# Substitutions in an Antibody Fv Against Methionine–tRNA Ligase

Target, methionine–tRNA ligase (possibly a single domain): MMDNITFEDFQKMDLRVAEIISCEDVEGADKLYKLTIDVGEVRTIVAGIKQFYKKEALVGKKIVVVANLEPRKIRGIMSHGMLLAASNDSHTSVVLLTLDKDIASGSRIS

Starting antibody: VH: EVQLQQSGPELVKPGASVKMSCKASGYTFTYLRMHWVKQKPGQGLEWIGYIDPRNGNTKYNEKFKGKATLTSDKSSSTAYMELSSLTSEDSAVYYCARGVSADYWGQGTLVTVSA VL: DIVMTQSPATLSVTPGDRVSLSCRASQSIKVLVHWYRQKSHESPRLLIKYMQIRHSGIPSRFSGSGSGSDFTLSINSVEPEDVGVYYCQNTVSIPHTFGSGTKLEIK

Folding the sequences together gives this model.
Amino acid sequence: MMDNITFEDFQKMDLRVAEIISCEDVEGADKLYKLTIDVGEVRTIVAGIKQFYKKEALVGKKIVVVANLEPRKIRGIMSHGMLLAASNDSHTSVVLLTLDKDIASGSRIS
Amino acid sequence: EVQLQQSGPELVKPGASVKMSCKASGYTFTYLRMHWVKQKPGQGLEWIGYIDPRNGNTKYNEKFKGKATLTSDKSSSTAYMELSSLTSEDSAVYYCARGVSADYWGQGTLVTVSA
Amino acid sequence: DIVMTQSPATLSVTPGDRVSLSCRASQSIKVLVHWYRQKSHESPRLLIKYMQIRHSGIPSRFSGSGSGSDFTLSINSVEPEDVGVYYCQNTVSIPHTFGSGTKLEIK
Repeated sequence: MMDNITFEDFQKMDLRVAEIISCEDVEGADKLYKLTIDVGEVRTIVAGIKQFYKKEALVGKKIVVVANLEPRKIRGIMSHGMLLAASNDSHTSVVLLTLDKDIASGSRIS
Repeated sequence: EVQLQQSGPELVKPGASVKMSCKASGYTFTYLRMHWVKQKPGQGLEWIGYIDPRNGNTKYNEKFKGKATLTSDKSSSTAYMELSSLTSEDSAVYYCARGVSADYWGQGTLVTVSA
Repeated sequence: DIVMTQSPATLSVTPGDRVSLSCRASQSIKVLVHWYRQKSHESPRLLIKYMQIRHSGIPSRFSGSGSGSDFTLSINSVEPEDVGVYYCQNTVSIPHTFGSGTKLEIK
């Protein structure tokens, strides 16, 4: 178990509802998708979920994103945020967090 | 559930200004930008601009800079558009619409500019 | 500004017909295109967002497809309630331009 954080520290994360609007393969990367998402604005993220999800299962899916993660260049693509998923220790099962009921893309999660 | 309720019709004279409102309910007003769209009678749709109610930031179609001014009030969950120096070309229905993909629209505010 | 060109301007059909409405952008807009229907004396209603994603509550007879700058709204079995004007919209850049519309009529 990791150390406690303050509520103030938790509030530093900008967690948002996002909707996947397109999904592309990443050249030379067997495990990555380039996702275009609507998080109240349109942006790109790179995610290592290709072995667990087909593209058609992803487009239209609402997910949870850390919207204020420092941008990172991954395989030549600038990734602006990170989706949240649950996984087992061996990473043989990766399951996206989604929304139980309909809510607007860009809604804050807290 | 989600509703955008716009202010009533306006009959105004050339050269005047008019300010219309769009009151949002059924969602958190500050989560989504509010867009405004013009439709002249019997014609198509024309995008005016948006306001981000979180911070007051606006973007305008260049055609409407100096004509339209977008504001909002977080406490009342209301977006506003003011049209200035009205001419007959401004006679139209004006809609507010929520979000970039405009999933909900107000009922429209009819503005008639008549001498 | 990105020009959105819709065709045909008017489409007269019989209930049950399968129809396709065309929308072309003057430059690539990727999937950043949305489709609306406006019935007489009503506000526009979102049908399809981001080229292919059906909005909540929209009947499955509506679908969207396309590639970069050439987009299609399909209705696989037109119903009388589908009468109205259909608009596509670009949201890749400001201004978020609409097409001129396609009027769908029942014969």

The site comprised target strands bearing R16, E19, I21, D38 and V42, and loops containing G40, E41, V59, D102 and A104 through R108. Numbering runs sequentially along each chain, and antibody residues are marked heavy-chain or light-chain.

All structures and effects on binding were computed, not measured. Each round modified the template, the best design up to that point.

## Round 1

Heavy-chain R98->L was combined with light-chain Y50->H and Q52->M. The arginine had grazed target A104, and the glutamine had rested on V59. The tyrosine had lain against target I21, D38 and V42, hydrogen-bonding to D38.

This variant was predicted to bind far more loosely, and the template stood. No reliable binding geometry emerged. Histidine may have been too short to replace the tyrosine, although no substitution was tested alone.

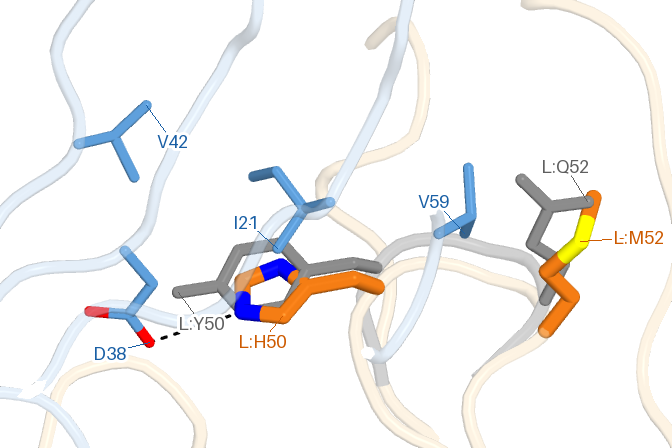
Light-chain Y50->H and Q52->M, with old side chains gray, new ones orange, and target I21, D38, V42 and V59 blue. Here and below, any dashes link polar atoms that lie close in one sampled model; only those that persist from model to model count as bonds in the text.

## Round 2

Heavy-chain Y31->D replaced a ring lying against target S107 and R108, while light-chain I53->S shortened a side chain touching target I21, V59 and G60.

Predicted binding deteriorated sharply, and the pair was dropped. The antibody could not be placed with confidence. Small, polar serine plausibly suited the nonpolar patch poorly, but either substitution could have contributed.

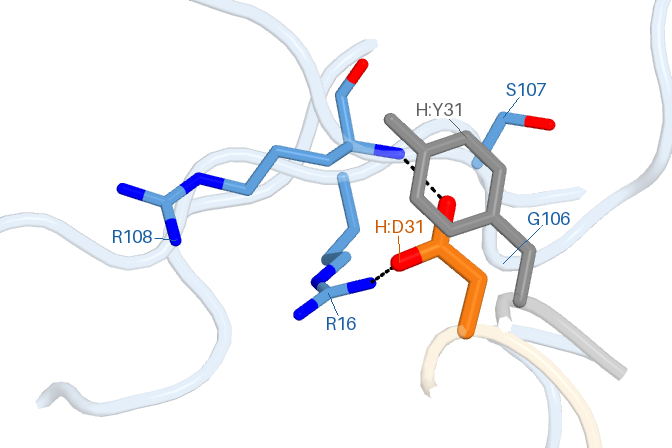
Heavy-chain Y31->D beside target R16, S107 and R108.

## Round 3

Heavy-chain R98->G accompanied light-chain I53->Y. The arginine had brushed target A104, and the isoleucine had covered I21, V59 and G60.

The variant was expected to bind far less avidly than the template, which was kept. Its position on the target was uncertain. Tyrosine may have crowded the patch, or glycine loosened CDR-H3.

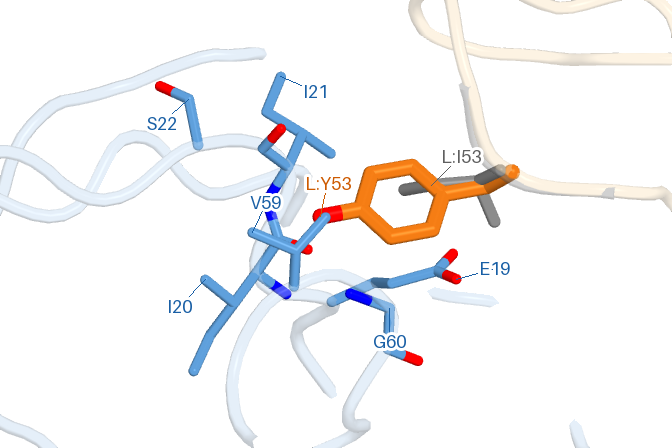
Light-chain I53->Y, overlaid on the template's pose, near target I21, V59 and G60.

## Round 4

Heavy-chain Y31->D was paired with heavy-chain A102->M. The tyrosine had leaned on target S107 and R108; the alanine had made no lasting contact.

The result was a tighter binder in the prediction and became the template. The aspartate formed a salt bridge with target R16, and light-chain S56 gained a hydrogen bond to target D102. The methionine found no stable partner on the target. Charge pairing was a likely, though unisolated, explanation, which shifted suspicion for round 2 toward the serine substitution.

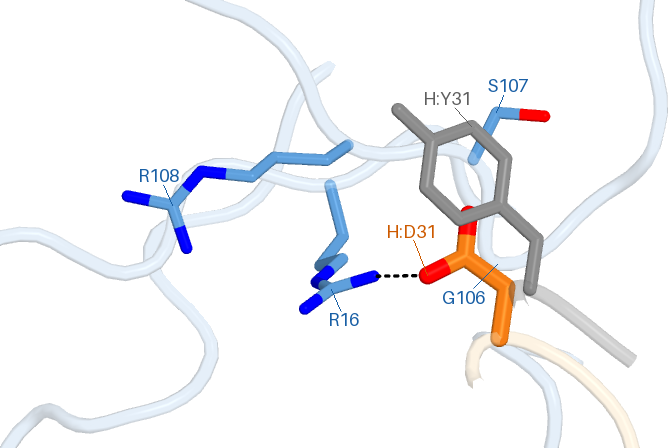
Heavy-chain Y31->D with target R16 and G106 through R108.

## Round 5

Heavy-chain R33->E reversed a charge that had paired with target E41. Light-chain Y50->N and I53->L altered the residues covering target I21, D38, V42, V59 and G60.

With these substitutions, predicted affinity fell steeply, and none was retained. No dependable complex was obtained. Repulsion from target E41 and loss of the aromatic ring were both plausible causes.

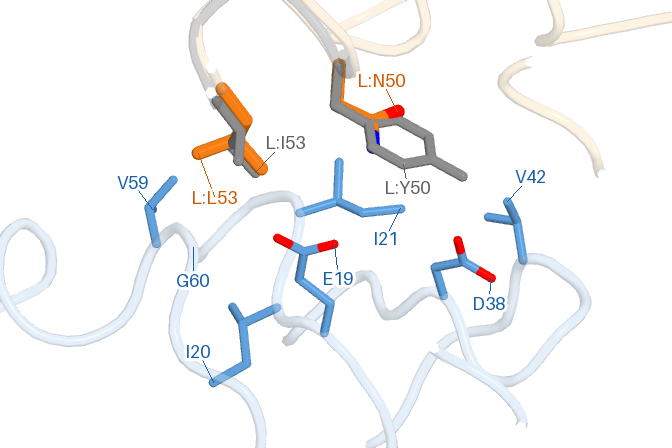
Light-chain I53->L and Y50->N near target I21, D38, V42 and V59.

## Round 6

Heavy-chain R33->K and V100->T were made together. The arginine had formed a salt bridge with target E41, and the valine had skimmed G40, E41 and V42.

This antibody was predicted to bind more tightly, and both substitutions were carried forward. The lysine only grazed target G40 and E41, and the threonine only G40. With a salt bridge gone, the contacts did not explain the gain.

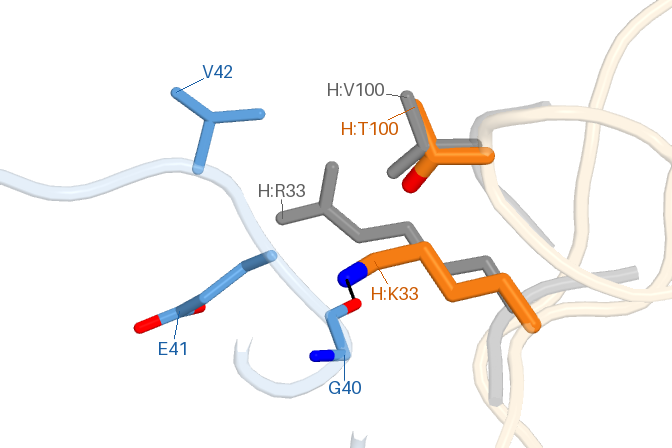
Heavy-chain R33->K and V100->T beside target G40, E41 and V42.

## Round 7

Heavy-chain L32->I joined light-chain Y50->R and S56->V. The leucine had lightly touched target A104 and S105; the tyrosine and serine had hydrogen-bonded to target D38 and D102, respectively.

Computed binding deteriorated greatly, leaving the template unchanged. No convincing pose was found. Although arginine could in principle pair with target D38, it may have fitted less well than the ring, and valine lacked serine's hydroxyl.

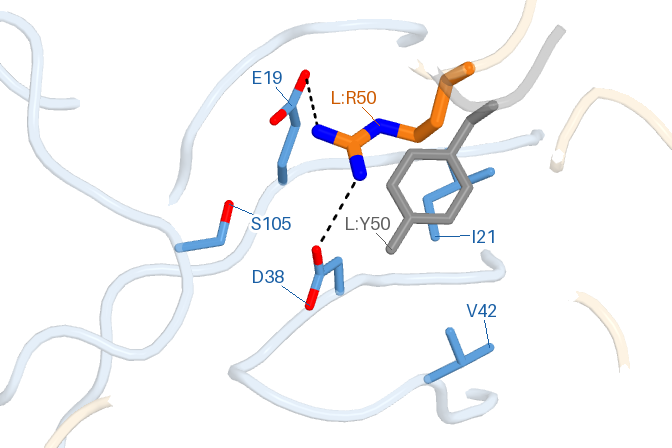
Light-chain Y50->R among target E19, I21, D38 and V42.

## Round 8

Heavy-chain K33->M changed a residue grazing target G40 and E41. Light-chain I53->R changed the one seated on target I21, V59 and G60.

The variant was expected to bind much less avidly and was discarded. The methionine brushed target G40, while the arginine formed a salt bridge with target E19 and hydrogen bonds to the I20 and I21 backbone. Heavy-chain R54 also paired with target D14. However, heavy-chain D31 lost contact with target G106, and light-chain Q52 and S56 lost their interactions with target V59 and D102. The new polar bonds apparently could not repay the disturbed fit.

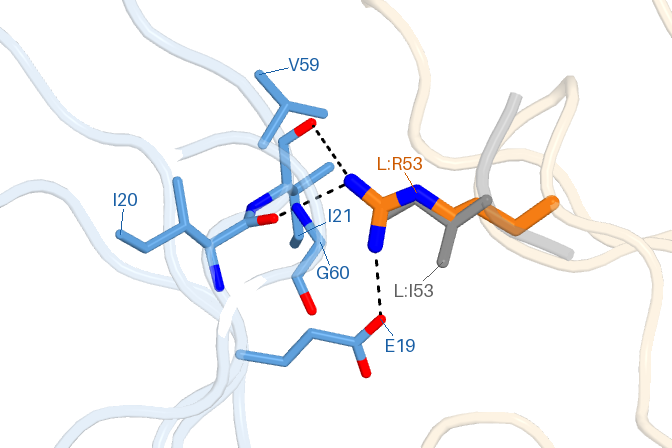
Light-chain I53->R near target E19, I20, I21 and V59.

## Round 9

Heavy-chain R98->V came with light-chain I53->G, replacing a marginal neighbour of target A104 and the side chain over target I21, V59 and G60.

The modelled result was a far looser binder, so the template remained. Neither new residue held a target contact. Heavy-chain T100 gained a hydrogen bond to target D38, but packing against target G106 and V59 again disappeared. Glycine probably left the nonpolar patch uncovered.

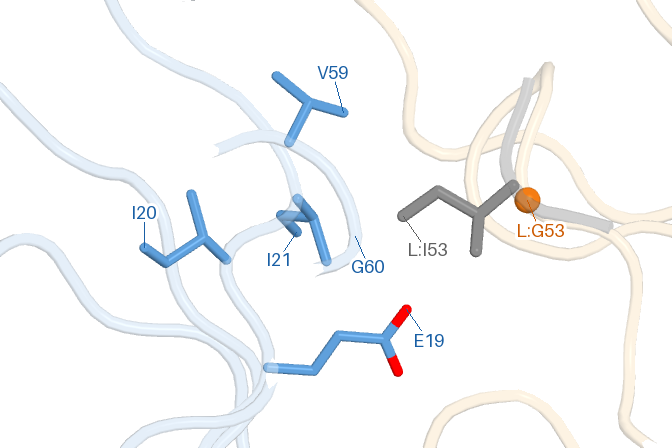
Light-chain I53->G opposite target I21, V59 and G60.

## Round 10

The substitutions were light-chain L32->F, T91->V and V92->E. Only the leucine had consistently touched the target, at V42.

Predicted affinity increased, and this variant became the template. The phenylalanine still met target V42; the other two made no persistent contact. Heavy-chain T100 gained a hydrogen bond to target D38 and packing against G40, and light-chain S56 settled against target D102. Heavy-chain D31 and light-chain Y50 and I53 gave up packing with target G106, V42 and I21, respectively. The larger ring may have reseated the interface, but its share of the gain could not be separated.

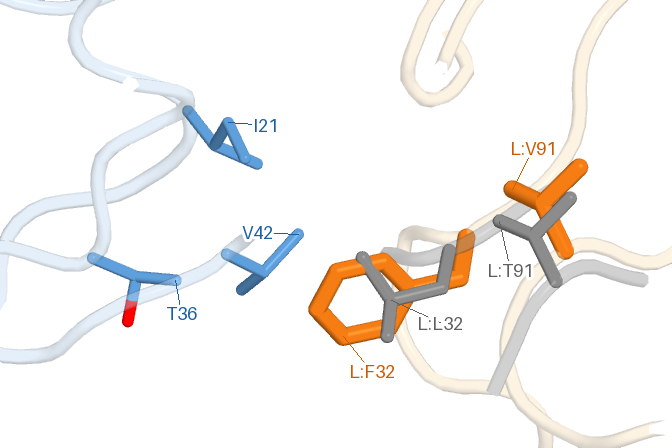
Light-chain L32->F and T91->V with target I21, T36 and V42.

## Round 11

Heavy-chain D31->Y was tested with light-chain H55->Q. The aspartate had paired with target R16 and hydrogen-bonded to the R108 backbone; the histidine had no regular target partner.

The variant was predicted to bind more loosely and was set aside. The tyrosine rested on target S107 and R108, the glutamine stayed unengaged, and heavy-chain T100 lost its hold on target D38 and G40. Losing the salt bridge probably contributed.

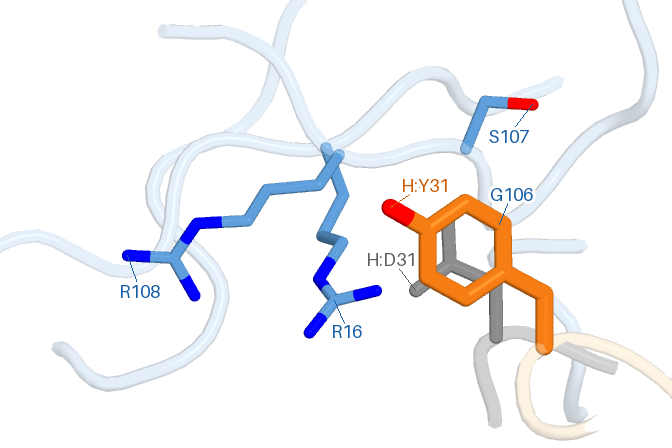
Heavy-chain D31->Y beside target R16, S107 and R108.

## Round 12

Heavy-chain D31->E lengthened the acid bound to target R16 and R108, and light-chain Q52->Y enlarged the residue resting on target V59.

Modelled binding deteriorated severely, and the template was kept. The glutamate touched target S107 and retained the R108 backbone bond but lacked the salt bridge, while the tyrosine merely skimmed V59. Side-chain length thus seemed to matter as well as charge.

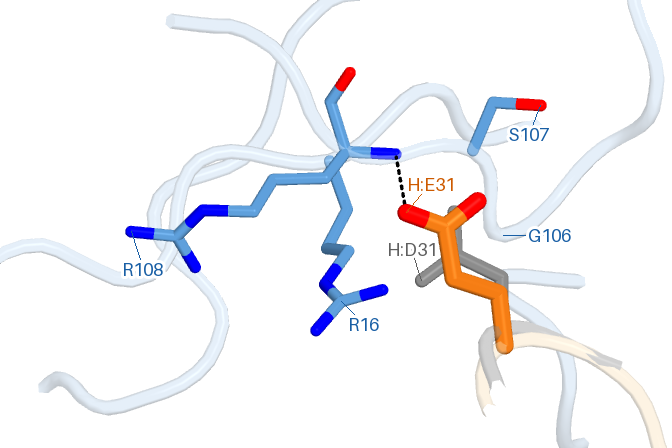
Heavy-chain D31->E near target R16, S107 and R108.

## Round 13

Heavy-chain D31->Y was combined with heavy-chain T100->S. The aspartate had engaged target R16 and R108, and the threonine D38 and G40.

This antibody was expected to bind less avidly and was not adopted. The tyrosine again lay against target S107 and R108, while the serine hydrogen-bonded to the G40 backbone instead of D38. Together with round 11, this suggested that the salt bridge was worth more than the ring's packing.

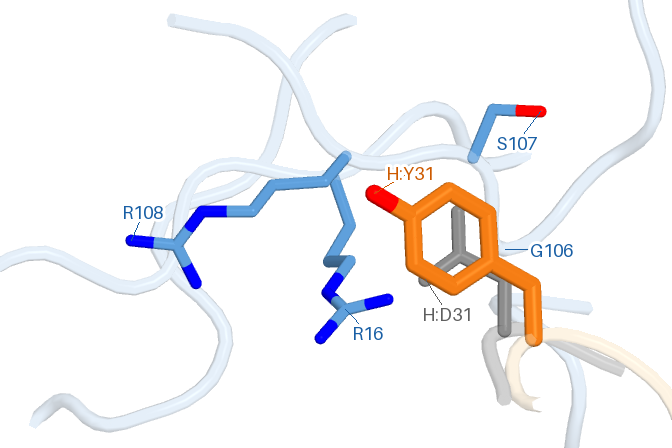
Heavy-chain D31->Y with target R16 and G106 through R108.

## Round 14

Light-chain K49->R altered a framework residue paired with target E19 and close to the like-charged K62. Light-chain Y50->M replaced the ring contacting target I21 and D38.

The outcome was a far looser binder by prediction, and the template stood. The binding geometry was unresolved. Methionine could not donate tyrosine's hydrogen bond, a possible cause, although the arginine may also have interfered.

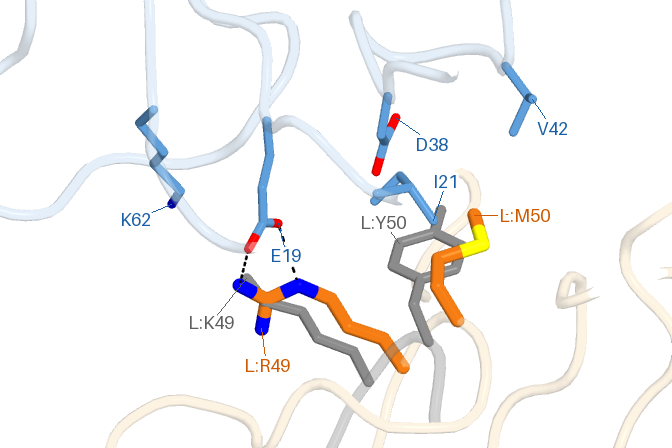
Light-chain Y50->M and K49->R near target E19, I21, D38 and K62.

## Round 15

Light-chain Y50->I and I53->Q replaced the tyrosine at target I21 and D38 and the isoleucine at V59 and G60.

With both in place, expected affinity dropped greatly, and neither was kept. No trustworthy pose emerged. Losing an aromatic hydrogen-bond donor while making its neighbour polar probably mismatched both surfaces.

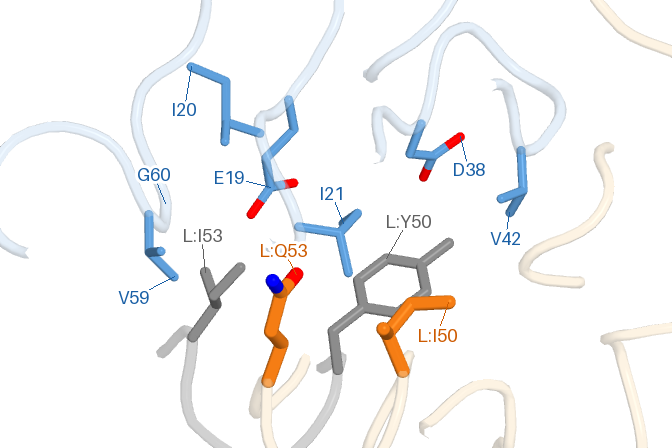
Light-chain I53->Q and Y50->I beside target I21, D38, V59 and G60.

## The resulting design and the target's preferences

The best design came from round 10 and was predicted to bind far more tightly than the starting antibody, with a confidently modelled interface. It carried heavy-chain Y31->D, R33->K, V100->T and A102->M, and light-chain L32->F, T91->V and V92->E.

Final sequence: VH: EVQLQQSGPELVKPGASVKMSCKASGYTFTDLKMHWVKQKPGQGLEWIGYIDPRNGNTKYNEKFKGKATLTSDKSSSTAYMELSSLTSEDSAVYYCARGTSMDYWGQGTLVTVSA VL: DIVMTQSPATLSVTPGDRVSLSCRASQSIKVFVHWYRQKSHESPRLLIKYMQIRHSGIPSRFSGSGSGSDFTLSINSVEPEDVGVYYCQNVESIPHTFGSGTKLEIK

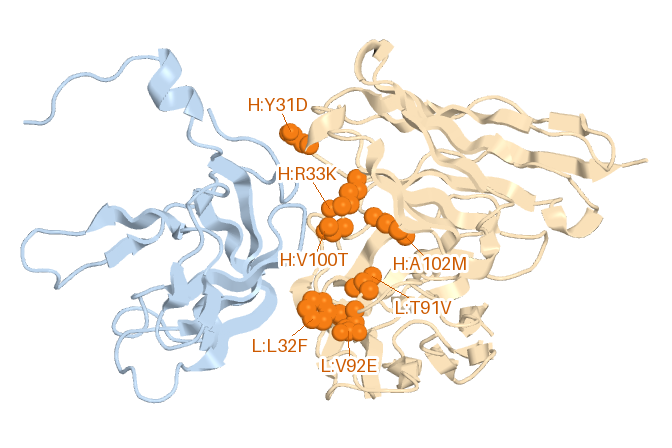
The final complex, with the target pale blue, the antibody pale orange, and side chains differing from the start as orange spheres.

In the heavy chain, the predictions favored a short acid at position 31 for target R16, lysine at 33 for the backbone of target G40, and threonine at 100 for target D38 and G40. Heavy-chain L32 added packing against target A104.

In the light chain, they favored tyrosine at 50, offering a ring to target I21 and a hydroxyl to D38, and branched, nonpolar isoleucine at 53 over target V59 and G60. Light-chain F32, K49, Q52 and S56 supported these by meeting target V42, E19, V59 and D102, respectively.

The main changes to avoid were replacements of light-chain Y50 or I53, since every variant lacking either was predicted to bind far more weakly, even one that gained salt bridges. Lengthening or removing the acid at heavy-chain 31 was also disfavored. Because substitutions always came in groups, each single-position preference remained an inference.